# Mutating a nanobody against a DUF3088 protein

The target was a DUF3088 domain-containing protein. Its site consisted mostly of loops, with a little helix and strand, and mixed charged side chains with aromatic ones.

Target sequence: MSRDILYLLKHDFREGPGAAFYCPECTQITGVLALYPQLRHALDVRYVDFPRPRAEIIALIGEANQSCPVLILGDAKRGRVKGVKVETFGDRRFVAGAEEIGKCFSQVHGVGRPH

Starting nanobody (VHH): QVQLVESGGGLVQAGGSLRLSCAVSGRILRIYAMGWFRQAPGKEREFVATIRSASGAALYADSVKGRFTISRDTAKNMVFLQMNSLKIEDTALYYCAVSARYSSDLNLPESQYNYWGQGTQVTVSS

A model of the two together, with the target as the first chain:
Amino acid sequence: MSRDILYLLKHDFREGPGAAFYCPECTQITGVLALYPQLRHALDVRYVDFPRPRAEIIALIGEANQSCPVLILGDAKRGRVKGVKVETFGDRRFVAGAEEIGKCFSQVHGVGRPH
Amino acid sequence: QVQLVESGGGLVQAGGSLRLSCAVSGRILRIYAMGWFRQAPGKEREFVATIRSASGAALYADSVKGRFTISRDTAKNMVFLQMNSLKIEDTALYYCAVSARYSSDLNLPESQYNYWGQGTQVTVSS
Repeated sequence: MSRDILYLLKHDFREGPGAAFYCPECTQITGVLALYPQLRHALDVRYVDFPRPRAEIIALIGEANQSCPVLILGDAKRGRVKGVKVETFGDRRFVAGAEEIGKCFSQVHGVGRPH
Repeated sequence: QVQLVESGGGLVQAGGSLRLSCAVSGRILRIYAMGWFRQAPGKEREFVATIRSASGAALYADSVKGRFTISRDTAKNMVFLQMNSLKIEDTALYYCAVSARYSSDLNLPESQYNYWGQGTQVTVSS
């Protein structure tokens, strides 16, 4: 059985001239992982570079779904996740964005619910 | 309440130029992207251009690349569309839209845009 895969952007990425950026939604999820170490160990956490194409993500859930953070659900979690927007690409299910991912973590892993 | 007000539309001859403006007012916590869409009579609304507020990076529909330029003034919460070399097929109602939801990908679906203006008419004559 495969673990859920969490894709996050590497920090200090460039977009245009000037200062480096970080992904605010990715840092929101990173904060959750820091609060709940058991959650971090339950996930396959991967970091990708900012520029398109984000080839690893595309290979799993397609070109339209490259936004980070994204949680790609493993086969062991075939049950319903109520109140969470779960999207599909082929046989794979995924949850996009920090708010929806946080809800998913709360239901599946019993961590705190996003306020 | 958030309001988007477009201005700068009008009648222009083919080959001419127009500059559209959009002012965003009201209580909006954060604007992540600002864009322009257009709808010609009898057609579905289509993407024209978008700009990321933080970086100024822009994305354009293929049909307008090289002719249109999107820009923004983050201090005034304004977005602009400079339209050069206008064609008859650019005739449409032009909508300003903003996204108050973050995405790391500037190629946003239309549904990501939370707030919309009423539109400003651009009519290109021969």

All structures and binding effects were predicted in silico, not measured. Residues are numbered sequentially along each chain, without an antibody scheme.

At the start, the binder's CDR2 loop gathered Arg52, Ser55 and Ala57 around target Glu15. In CDR3, Tyr102 rested on target Cys23, Pro24 and Glu25, while binder residues 103 to 105 met target Arg52, Arg54, Ser67 and Cys68. Note that both chains have an Arg52. At each step, a script mutated the best design so far, called the incumbent.

## Step 1: p.Ser104Asp + p.Leu108Ile

In CDR3, Ser104 hydrogen-bonded to target Arg54, Ser67 and the Cys68 backbone, while Leu108 made no lasting contact. The pair ranked better and became the incumbent.

Asp104 kept the bonds to Ser67 and Cys68, packed against target Leu9 and Ser67, and formed salt bridges with target Arg52 and Arg54. Ile108 stayed off the interface. A negative charge between arginines was the likely benefit, although neither mutation was tested alone.

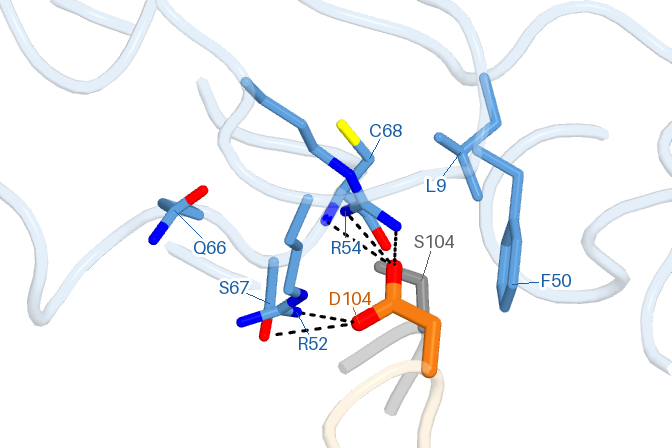
The p.Ser104Asp mutation near target Leu9, Arg52, Arg54, Ser67 and Cys68, with the old side chain gray, the new one orange and target residues blue. These views use one predicted model apiece and draw its polar contacts as dashes; the discussion ignores those that don't recur across predictions.

## Step 2: p.Arg30Ile

Arg30, in CDR1, only grazed target Phe21. Isoleucine was predicted to boost binding and was kept.

Ile30 had no stable contact of its own, but CDR2 regained packing against target Glu15 and Phe21 that had lapsed in step 1, while binder Asp104 lost its hydrogen bond to target Ser67. The benefit may have come indirectly, through loop positioning.

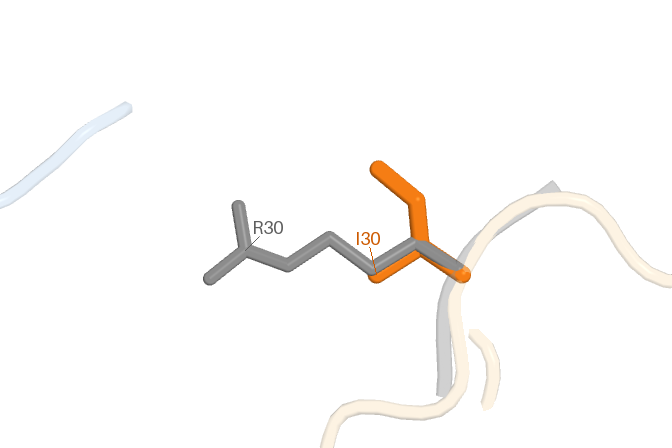
The p.Arg30Ile mutation, with the old binder overlaid on the new pose and no target residue near enough to draw.

## Step 3: p.Ala33Leu + p.Ser103Asp

In the incumbent, neither Ala33 in CDR1 nor Ser103 in CDR3 touched the target consistently. The double mutant outperformed it in silico, and both mutations were carried forward.

Asp103 hydrogen-bonded to target Ser67, as Ser103 had in the starting design, while Leu33 found no partner. A carboxylate is a good hydrogen-bond acceptor, which may explain the gain, though Leu33 could have contributed.

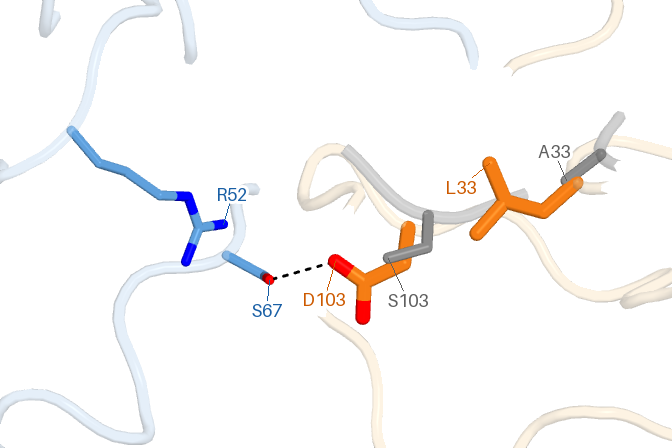
The p.Ala33Leu + p.Ser103Asp mutations with target Arg52 and Ser67.

## Step 4: p.Arg52Pro + p.Asp103Glu

Binder Arg52 packed against target Glu15 and formed a salt bridge with it, and Asp103 bonded to target Ser67. This variant ranked far worse and was dropped.

No reliable pose emerged. Proline removed the positive charge and may have distorted CDR2, while the longer glutamate may have overshot Ser67.

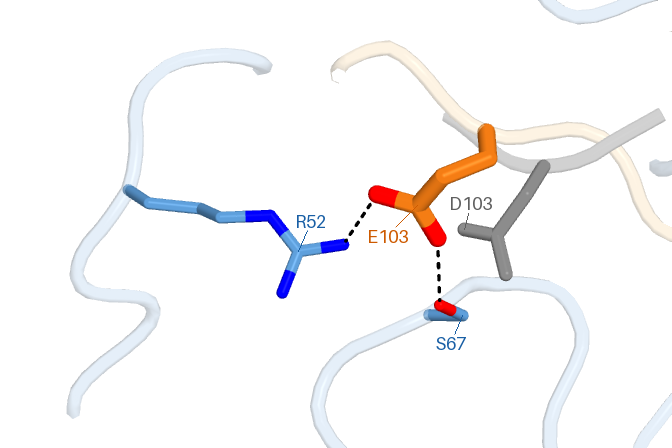
The p.Asp103Glu mutation beside target Arg52 and Ser67.

## Step 5: p.Tyr102Leu

The binder's Tyr102 lay against target Cys23, Pro24 and Glu25. Leucine was predicted to diminish binding sharply, so tyrosine stayed.

The variant could not be placed with confidence. Aromatic rings often stack well on proline, and a smaller, branched side chain probably covered this patch poorly.

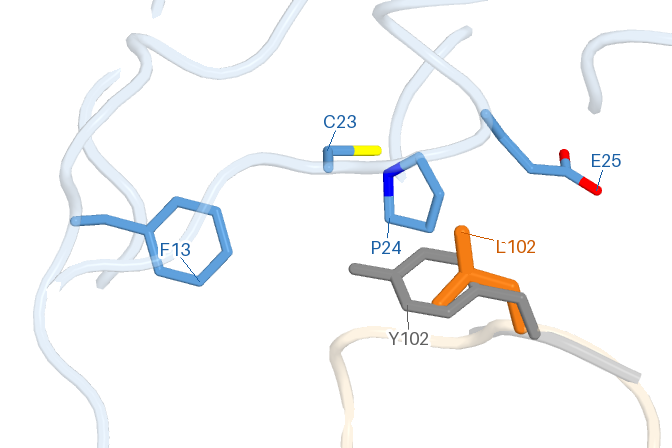
The p.Tyr102Leu variant overlaid on the earlier pose, with target Phe13, Cys23, Pro24 and Glu25.

## Step 6: p.Leu33Asn + p.Ala57Val

Binder Leu33 had no regular target partner, and Ala57 touched target Glu15. The ranking was essentially unchanged, and the incumbent remained.

Val57 still touched Glu15, Asn33 stayed uninvolved, and binder Ala54 gained packing against target Phe21. Both mutated positions appeared to allow some variation.

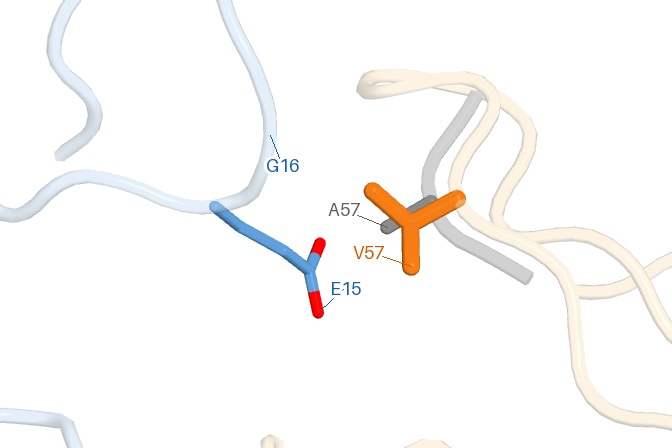
The p.Ala57Val mutation next to target Glu15 and Gly16.

## Step 7: p.Ser55Glu

In CDR2, Ser55 hydrogen-bonded to target Glu15 and nestled against it and Phe21. Glutamate underperformed badly in silico and was discarded.

There was no trustworthy pose to inspect. The mutation swapped a small hydrogen-bond donor for a longer acid, which Glu15 probably repelled.

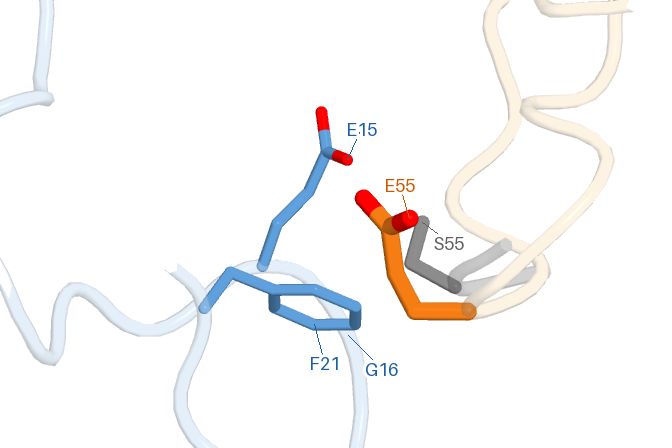
The p.Ser55Glu variant superimposed on the earlier pose, with target Glu15, Gly16 and Phe21.

## Step 8: p.Asp105Glu + p.Leu106Glu

In CDR3, Asp105 formed a salt bridge with target Arg52, and Leu106 brushed target Glu15. Together the mutations ranked far worse, and neither was kept.

The modelled pose was uncertain. Lengthening residue 105 may have spoiled the salt bridge's geometry, or Glu106 may have brought a like charge too near Glu15.

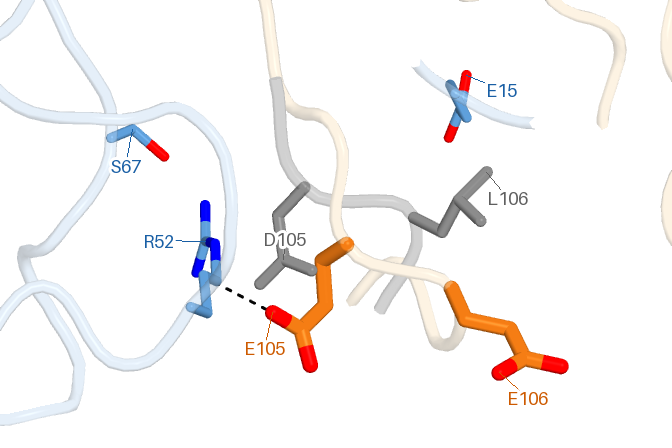
The p.Asp105Glu + p.Leu106Glu mutations with target Glu15, Arg52 and Ser67.

## Step 9: p.Asp103Leu + p.Asp104Tyr

Binder Asp103 bonded to target Ser67, while Asp104 bridged target Arg52 and Arg54. Replacing both was predicted to diminish binding greatly, so the aspartates stayed.

No dependable pose was found. Losing negative charge beside the arginines was a plausible cause, as was the bulk of tyrosine.

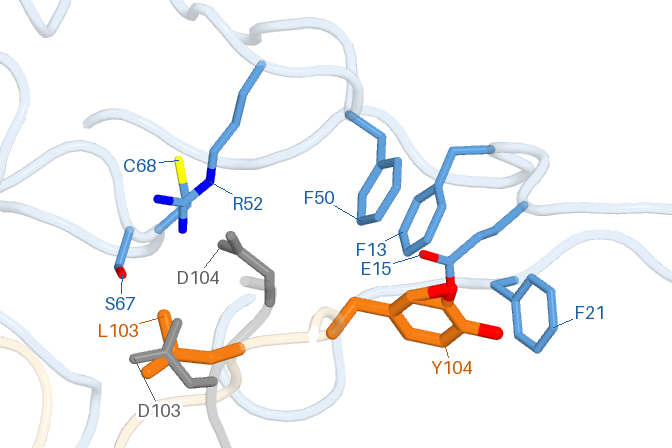
The p.Asp103Leu + p.Asp104Tyr mutations with target residues including Phe50, Arg52, Ser67 and Cys68.

## Step 10: p.Arg52His + p.Ala54Phe

The binder's Arg52 paired with target Glu15, and its CDR2 neighbor Ala54 skimmed target Phe21. The variant ranked far worse than the incumbent, which held.

Its placement was unresolved. Histidine is shorter than arginine and mostly neutral, so it probably could not sustain the salt bridge. Phenylalanine may also have crowded the loop.

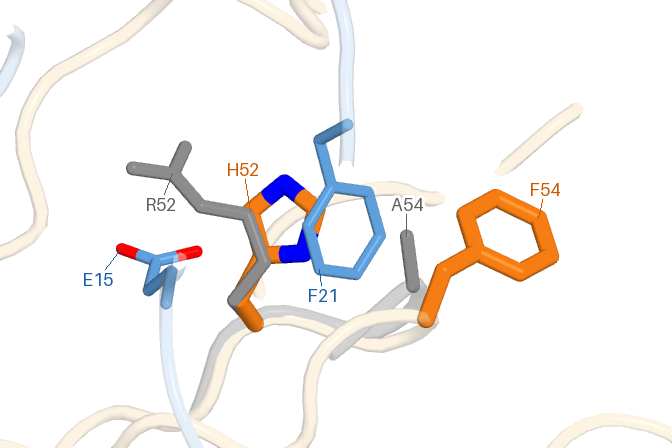
The p.Arg52His + p.Ala54Phe variant overlaid on the earlier pose, with target Glu15 and Phe21.

## Step 11: p.Ser55Phe + p.Asp105Asn

Binder Ser55 contacted target Glu15 and Phe21, and Asp105 paired with target Arg52. In silico, this combination underperformed by a wide margin and was set aside.

Phe55 still packed against Phe21 but lost its contact with Glu15, including the hydrogen bond. Asn105 touched target Arg52 without a salt bridge. Packing alone apparently could not replace the polar interactions, though the cost of each loss was not separated.

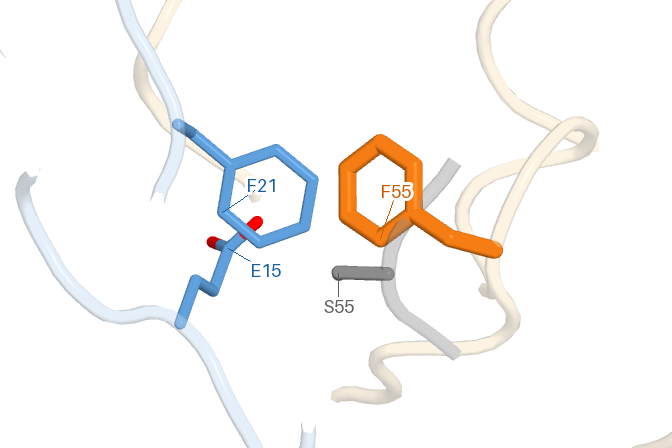
The p.Ser55Phe mutation beside target Glu15 and Phe21.

## Step 12: p.Ser55Tyr + p.Leu106Tyr

Both binder residues met target Glu15, Ser55 through a hydrogen bond and Leu106 only marginally. With two tyrosines, the design ranked far worse and was rejected.

It yielded no convincing pose. Large rings may not have fitted around Glu15, and tyrosine's hydroxyl probably reached too far to stand in for serine's.

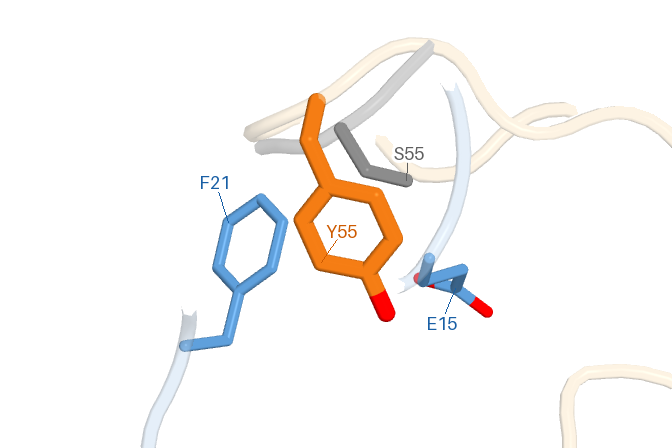
The p.Ser55Tyr mutation laid onto the earlier pose, with target Glu15 and Phe21.

## Step 13: p.Ser55Tyr + p.Tyr102His

Binder Ser55 sat against target Glu15 and Phe21, while Tyr102 covered target Cys23 through Glu25. These mutations were predicted to diminish binding steeply, leaving the incumbent in place.

The complex could not be modelled confidently. Bulk at position 55 was again a suspect, alongside the smaller, more polar ring at 102.

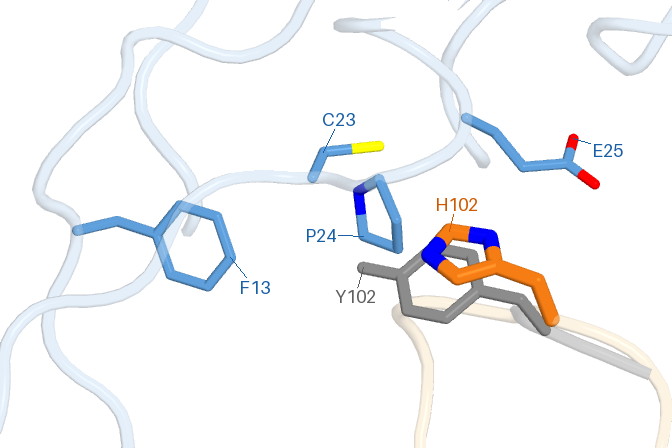
The p.Tyr102His mutation overlaid on the earlier pose, with target Phe13, Cys23, Pro24 and Glu25.

## Step 14: p.Asp103Glu + p.Asp104Tyr

Binder Asp103 engaged target Ser67, and Asp104 held the target's arginine pair and Cys68 backbone. The result ranked far worse and was not adopted.

Again the pose was unreliable. Keeping an acid at 103 did not rescue Tyr104, which cast suspicion on that tyrosine. However, Glu103 had also appeared in the poorly ranked step 4 variant.

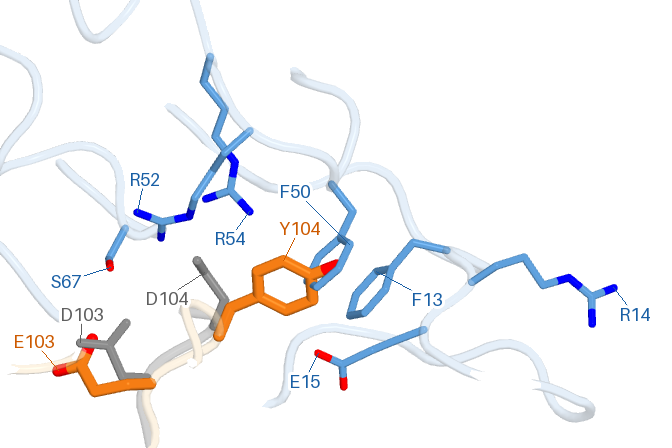
The p.Asp103Glu + p.Asp104Tyr variant superimposed on the earlier pose, with target residues including Phe50, Arg52, Arg54 and Ser67.

## Step 15: p.Tyr102Trp + p.Asp103Gln

The binder's Tyr102 lay on the patch around target Pro24, and Asp103 bonded to target Ser67. The mutant heavily underperformed the incumbent in silico and was dropped.

Trp102 touched the same residues as tyrosine, but Gln103 lost the Ser67 bond and binder Asp104 no longer packed against target Leu9. Either the larger ring or the longer, neutral amide may have unsettled CDR3.

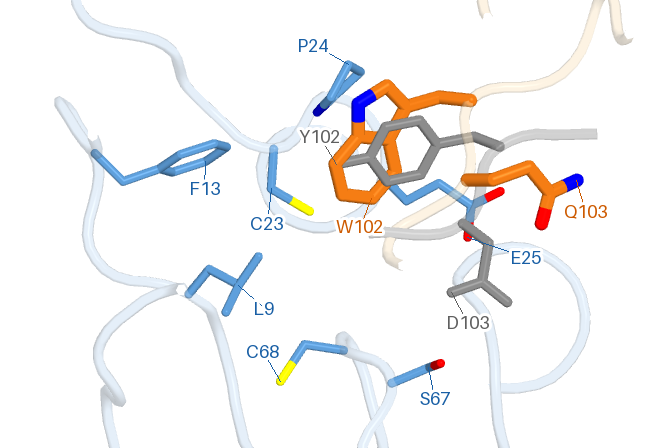
The p.Tyr102Trp + p.Asp103Gln mutations with target residues including Leu9, Cys23, Pro24, Glu25 and Ser67.

## Step 16: p.Leu106Ile

Binder Leu106 made only glancing contact with target Glu15. Isoleucine ranked about level, so leucine was retained.

Ile106 had no persistent target contact, suggesting that the original touch contributed little.

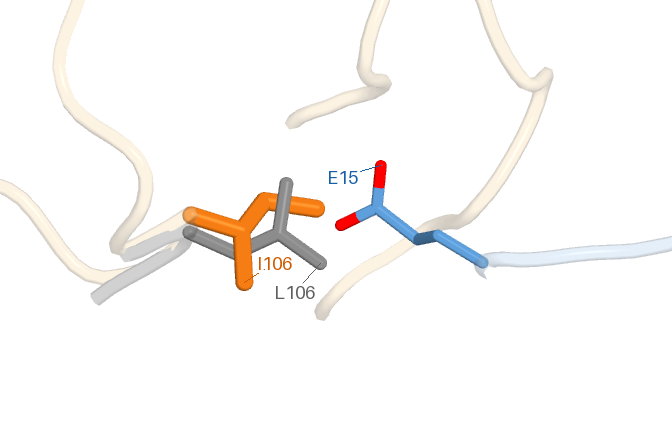
The p.Leu106Ile mutation with target Glu15.

## The resulting design

The best design was the incumbent from step 3, carrying p.Arg30Ile + p.Ala33Leu + p.Ser103Asp + p.Ser104Asp + p.Leu108Ile. It ranked far better than the start, and its interface was predicted with moderate confidence.

Final sequence: QVQLVESGGGLVQAGGSLRLSCAVSGRILIIYLMGWFRQAPGKEREFVATIRSASGAALYADSVKGRFTISRDTAKNMVFLQMNSLKIEDTALYYCAVSARYDDDLNIPESQYNYWGQGTQVTVSS

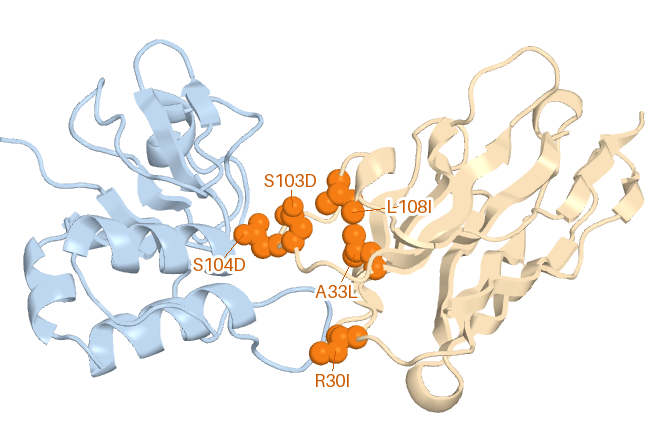
The whole final complex, with the target pale blue, the binder pale orange and side chains that differ from the start as orange spheres.

## What this target wants from a binder

The predictions favored short acidic side chains in CDR3: Asp103 for target Ser67, Asp104 for target Arg52, Arg54 and the Cys68 backbone, and Asp105 for target Arg52. Beside them, they favored tyrosine at binder position 102, lying across target Cys23, Pro24 and Glu25. In CDR2, the preferred partners for target Glu15 were a positive Arg52 and a small, hydrogen-bonding Ser55.

At the binder's periphery, isoleucine ranked above arginine at position 30, and the mutations tried at 33 and 57 were tolerated, as was isoleucine at 106. The clearest things to avoid were glutamate at 55 and leucine at 102, each tested alone. Paired mutations also argued against bulky rings at 55 or 104, removing the binder's Arg52, and lengthening or neutralizing the CDR3 aspartates.